Scientist: The target is a putative ferredoxin: MTQGVTITVTGFGEIQAQEGERLVLALERGGVDMLHRCGGVARCTTCRVSFDEGEPDAMTVAEYDKLTEKGLLGTARLSCQIECAQGMSVTPLQTASSSGLEPGKAPAENIEPEPQWTTRPGSSTEG

The starting binder is this nanobody, numbered sequentially along its chain: EVQLLESGGGEVQPGGSLRLSCAASGFTGEIDKMSWYRQAPGKQREWVSTINSKGFHNYAESVKGRFTISRDNAKNTLYLQMSSLRAEDTAVYYCAAIVFDYEIAYSVLYWGQGTLVTVKP

Colleague: All structures and outcomes here are computed predictions about the interface, not measurements.

Scientist: Is the binder with p.Ile98Val, in CDR3, predicted to bind more strongly than the start?

Colleague: No, it is predicted to bind more weakly. Ile98 rests against the target's Thr75 and Leu93. Valine is a carbon shorter and may fill that space less well in this design, but the variant has no reliable pose to confirm it.

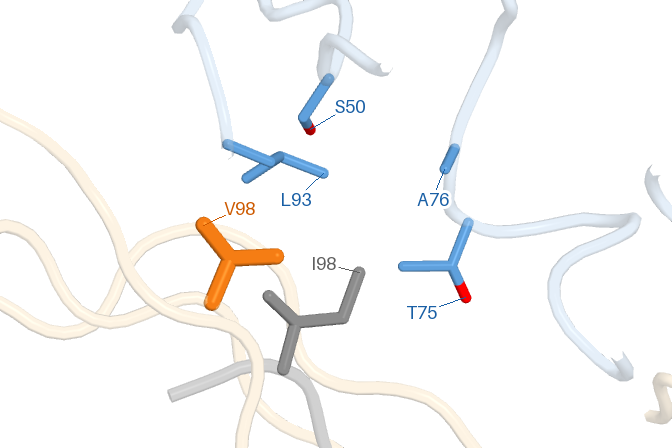
Binder mutation p.Ile98Val, old side chain gray and new orange, with target Ser50, Thr75, Ala76 and Leu93 in blue. The close-ups each come from a single predicted structure, whose polar contacts are dashed; only those that persist from model to model count as bonds in the text.

Scientist: Would p.Asn52Thr, in CDR2, make a stronger or a weaker candidate?

Colleague: Weaker, the prediction suggests. The binder's Asn52 only grazes the target's Asp52, and the variant's placement is uncertain, so the contacts don't explain the loss.

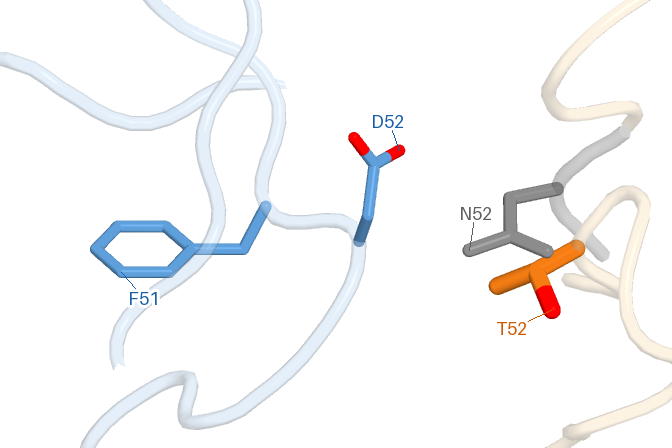
Mutation p.Asn52Thr, with target Phe51 and Asp52.

Scientist: Would you expect p.Lys33Ala, in CDR1, to bind less well than the best design so far?

Colleague: Yes, much weaker binding is expected. Lys33 forms a salt bridge with the target's Glu55. Alanine has neither the charge nor the reach for polar contacts there, which may be why no convincing complex emerges.

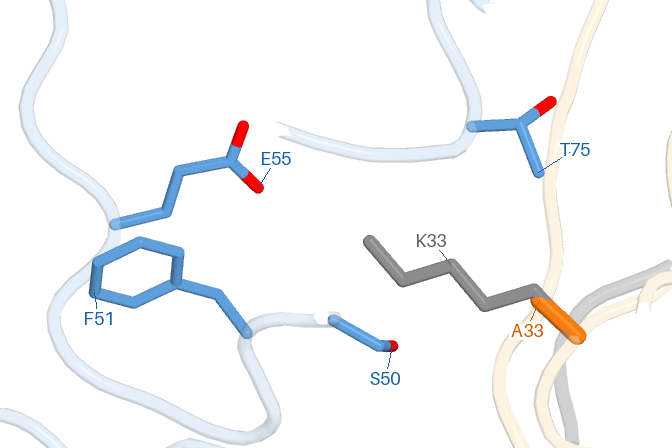
Mutation p.Lys33Ala laid onto the earlier pose, with target Ser50, Phe51, Glu55 and Thr75.

Scientist: Is p.His57Thr, in CDR2, predicted to be an improvement?

Colleague: No, roughly equal, so the start stays. His57 brushes the target's last residues, Thr125 to Gly127, while threonine makes no lasting contact. The binder's Lys33 also trades its salt bridge for a hydrogen bond to target Ser50, suggesting that lysine can be useful with another partner.

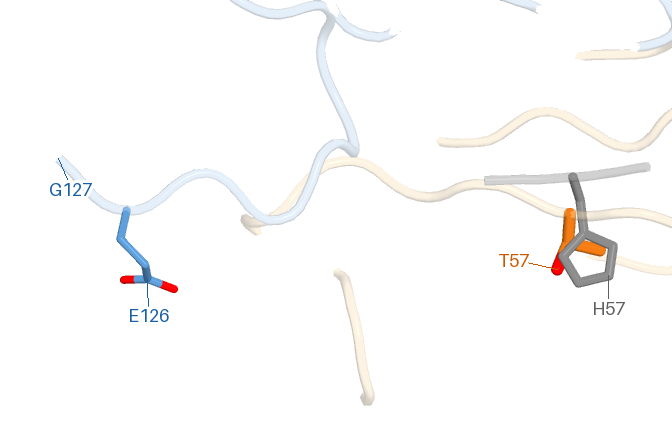
Mutation p.His57Thr, with target Glu126 and Gly127.

Scientist: Is p.Ile98Gln predicted to strengthen binding?

Colleague: No, predicted binding is far weaker, with no dependable pose. Glutamine puts a polar amide where isoleucine meets the target's Thr75 and Leu93, a patch that probably prefers a nonpolar partner.

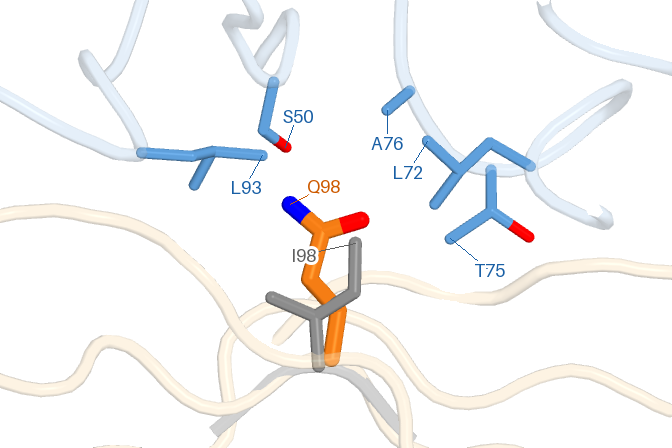
Mutation p.Ile98Gln laid onto the earlier pose, with target Ser50, Leu72, Thr75, Ala76 and Leu93.

Scientist: Would p.Tyr106Asp, in CDR3, be a stronger or a weaker candidate?

Colleague: Much weaker, by the prediction. Tyr106 lies against Ser98 in a target helix. The variant can't be placed reliably, but a short, charged aspartate is plausibly a poor substitute for a broad ring.

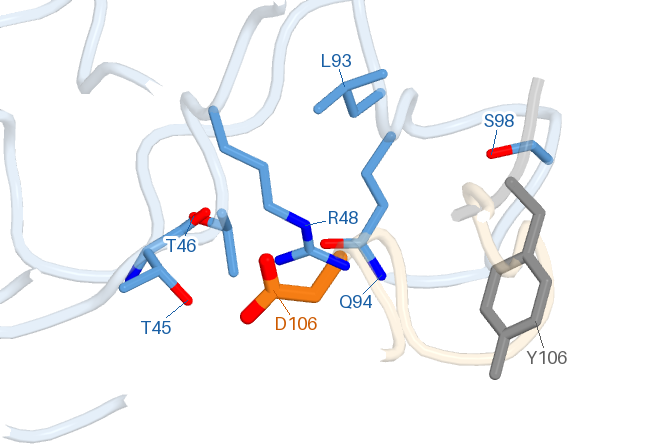
Mutation p.Tyr106Asp laid onto the earlier pose, with target residues including Arg48, Leu93, Gln94 and Ser98.

Scientist: Is poorer binding expected from p.Thr50His, in CDR2?

Colleague: Yes, weaker binding is predicted. The binder's Thr50 hydrogen-bonds to the backbone of Gly74 in a target loop. The bulkier histidine may not fit that close approach, though its position is unresolved.

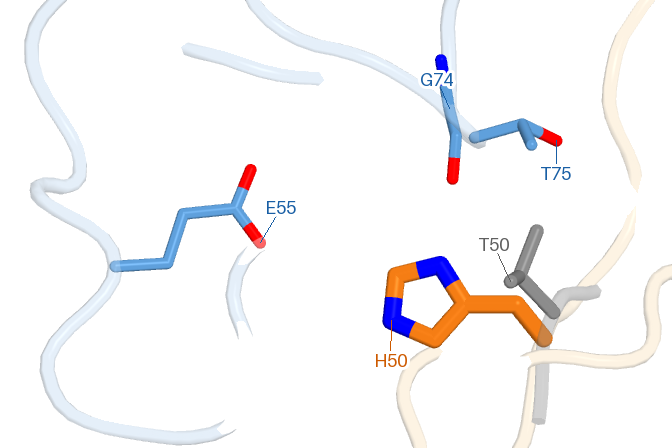
Mutation p.Thr50His, with target Glu55, Gly74 and Thr75.

Scientist: Is p.Leu109Trp, in CDR3, predicted to improve on the best design so far?

Colleague: No, it is a large step backward. Leu109 only skims the target's Leu72, and the variant finds no clear binding position. Perhaps even this light contact leaves too little room for tryptophan.

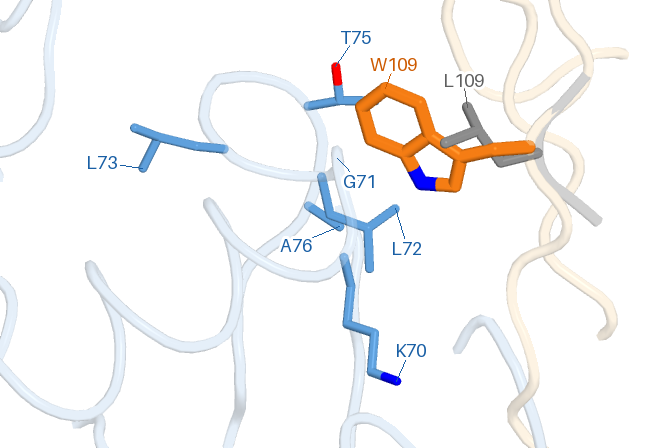
Mutation p.Leu109Trp laid onto the earlier pose, with target Lys70 to Leu73, Thr75 and Ala76.

Scientist: Is p.Lys33Ser predicted to bind more strongly?

Colleague: No, it is modelled as far weaker, without a trustworthy pose. Serine can hydrogen-bond but cannot replace the salt bridge to target Glu55. Taken with alanine, this suggests the position needs length, positive charge or both.

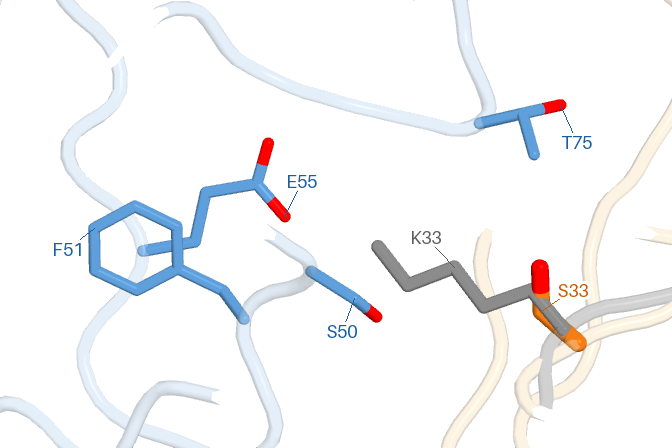
Mutation p.Lys33Ser laid onto the earlier pose, with target Ser50, Phe51, Glu55 and Thr75.

Scientist: Would p.Tyr106His be stronger or weaker?

Colleague: Stronger, the prediction indicates, and it becomes the best design so far. Histidine keeps tyrosine's contact with target Ser98, and the binder's framework Tyr37 gains packing against target Thr75. A smaller ring may preserve the local fit while letting the binder settle better.

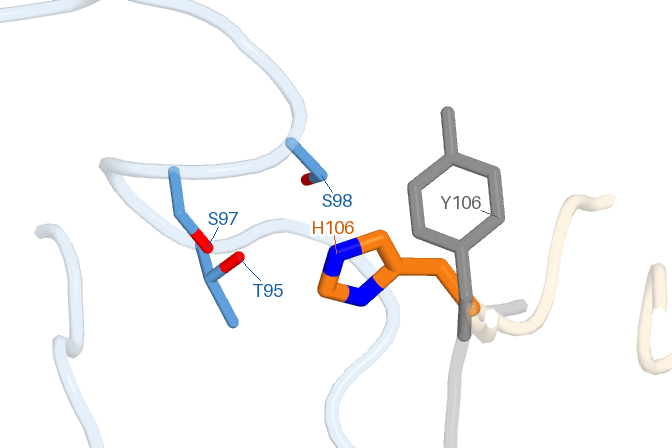
Mutation p.Tyr106His, the old binder laid onto the new pose, with target Thr95, Ser97 and Ser98.

Scientist: With His106 in place, would you expect p.Ile98Val to bind less well?

Colleague: No, better binding is expected, and it is carried forward too. Valine gives up isoleucine's contact with target Thr75 but keeps Leu93, while the binder's Phe100 gains contact with target Gly11. The same mutation loses alongside Tyr106, so its effect depends on position 106, perhaps through how CDR3 sits.

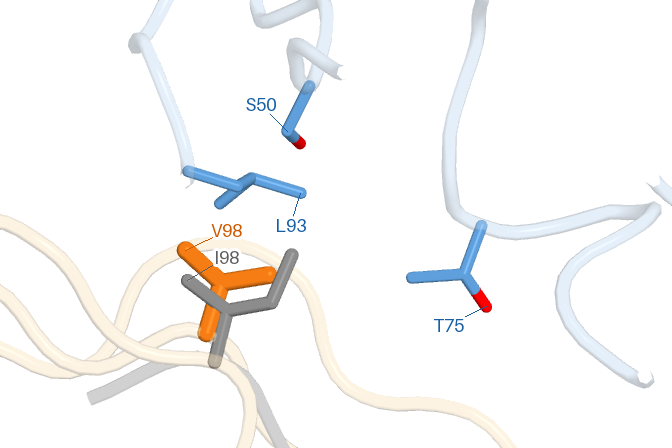
Mutation p.Ile98Val, with target Ser50, Thr75 and Leu93.

Scientist: Is adding p.Lys54Tyr, in CDR2, a predicted improvement?

Colleague: No, a large setback. Lys54 forms a salt bridge with Glu53 on a target strand. Losing that charge pairing to a bulky, neutral ring is a likely cause, although the new complex is too uncertain to read.

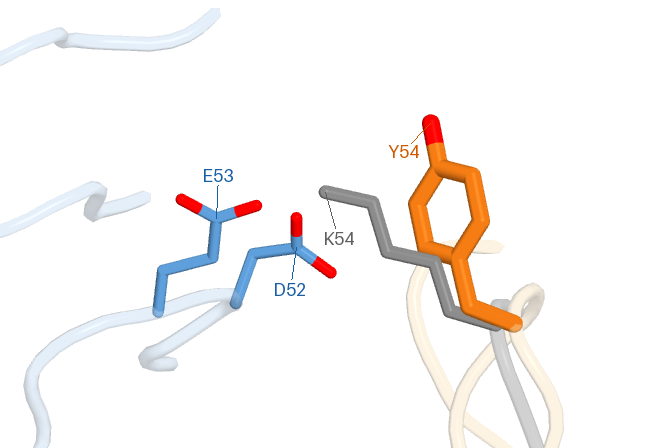
Mutation p.Lys54Tyr laid onto the earlier pose, with target Asp52 and Glu53.

Scientist: Is p.Phe100Tyr, in CDR3, predicted to bind more tightly?

Colleague: No, computed binding is far weaker. Phe100 lies against the target's loop at Thr10 and Gly11. Tyrosine adds only a hydroxyl, which might crowd the loop or be buried without a partner, but no settled pose shows either.

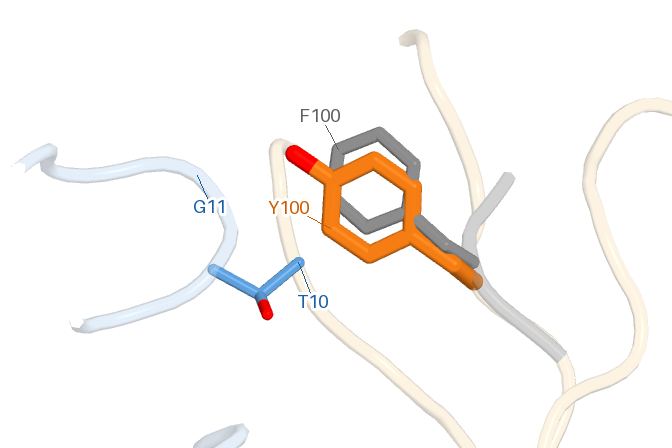
Mutation p.Phe100Tyr, with target Thr10 and Gly11.

Scientist: Would p.Phe100Leu make a stronger or a weaker candidate?

Colleague: Much weaker in the prediction, again with uncertain placement. Leucine is nonpolar but smaller and branched, so the target's Thr10 and Gly11 seem to need a flat ring as well as hydrophobicity.

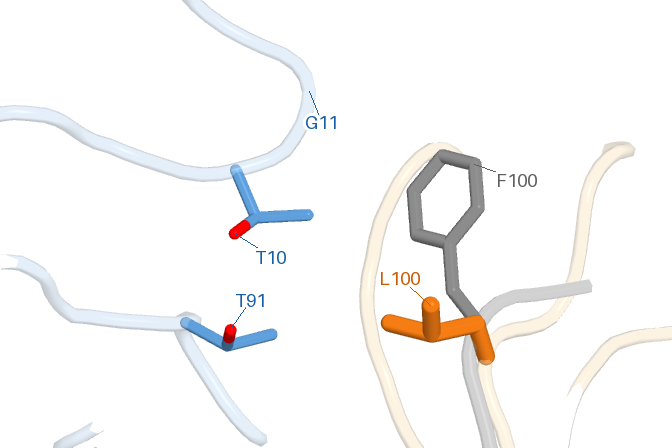
Mutation p.Phe100Leu, with target Thr10, Gly11 and Thr91.

Scientist: Is p.Glu103Arg, in CDR3, expected to bind less well than the best design so far?

Colleague: No, far better binding is predicted, and the mutation is kept. Neither glutamate nor arginine touches the target steadily. Elsewhere, binder Val98 shifts from target Leu93 to Ser50, binder Ile104 meets target Ser98, and binder His106 hydrogen-bonds to the backbone of target Pro92. Binder Lys33 loses its packing against target Thr75, and binder Asn52 its hydrogen bond to the backbone of target Asp52. The charge reversal may reshape CDR3 or suit this acidic target, but no direct contact explains the gain.

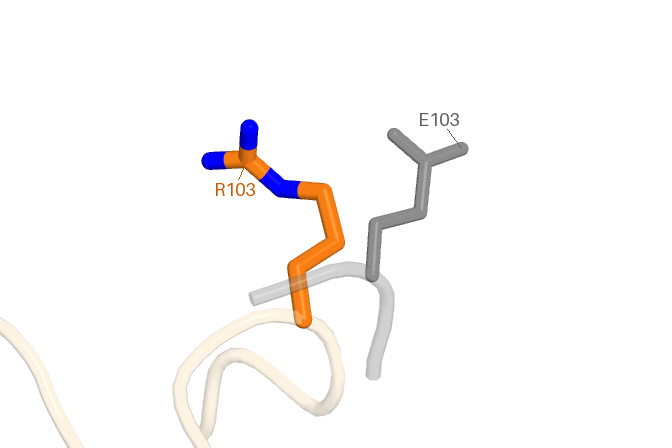
Mutation p.Glu103Arg, with no target residue near enough to be drawn.

Scientist: Which design is best overall?

Colleague: The one combining p.Tyr106His, p.Ile98Val and p.Glu103Arg, which has a confidently modelled interface and is predicted to bind far better than the start: EVQLLESGGGEVQPGGSLRLSCAASGFTGEIDKMSWYRQAPGKQREWVSTINSKGFHNYAESVKGRFTISRDNAKNTLYLQMSSLRAEDTAVYYCAAVVFDYRIAHSVLYWGQGTLVTVKP

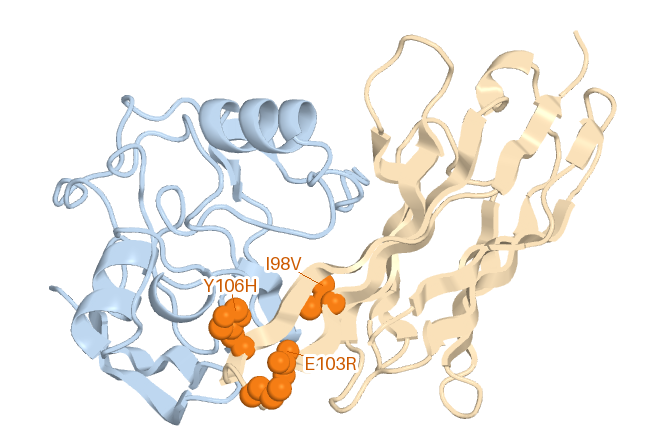
The final complex, target pale blue and binder pale orange, with side chains that differ from the start as orange spheres.

Scientist: What does this target want from a binder?

Colleague: The predictions favor lysines at binder positions 33 and 54, facing the target's Glu55 and Glu53. In CDR3 they favor phenylalanine at 100, arginine over glutamate at 103, and histidine at 106, which in the final design hydrogen-bonds to target Pro92, Thr95 and Ser98. Binder position 98 does best with a nonpolar side chain, valine once His106 is present.

The target's loop from Gly71 to Thr75 is held by the binder's Ser35, Tyr37, Arg45, Trp47 and Thr50, through hydrogen bonds and packing. Of these, only position 50 is varied, and it favors small threonine over histidine.

In the binder, the predictions argue against shortening Lys33, putting tyrosine at 54 or 100, leucine at 100, glutamine at 98 or aspartate at 106. Even lightly touching positions need care: threonine is tolerated at 57 but disfavored at 52, and tryptophan is strongly disfavored at 109.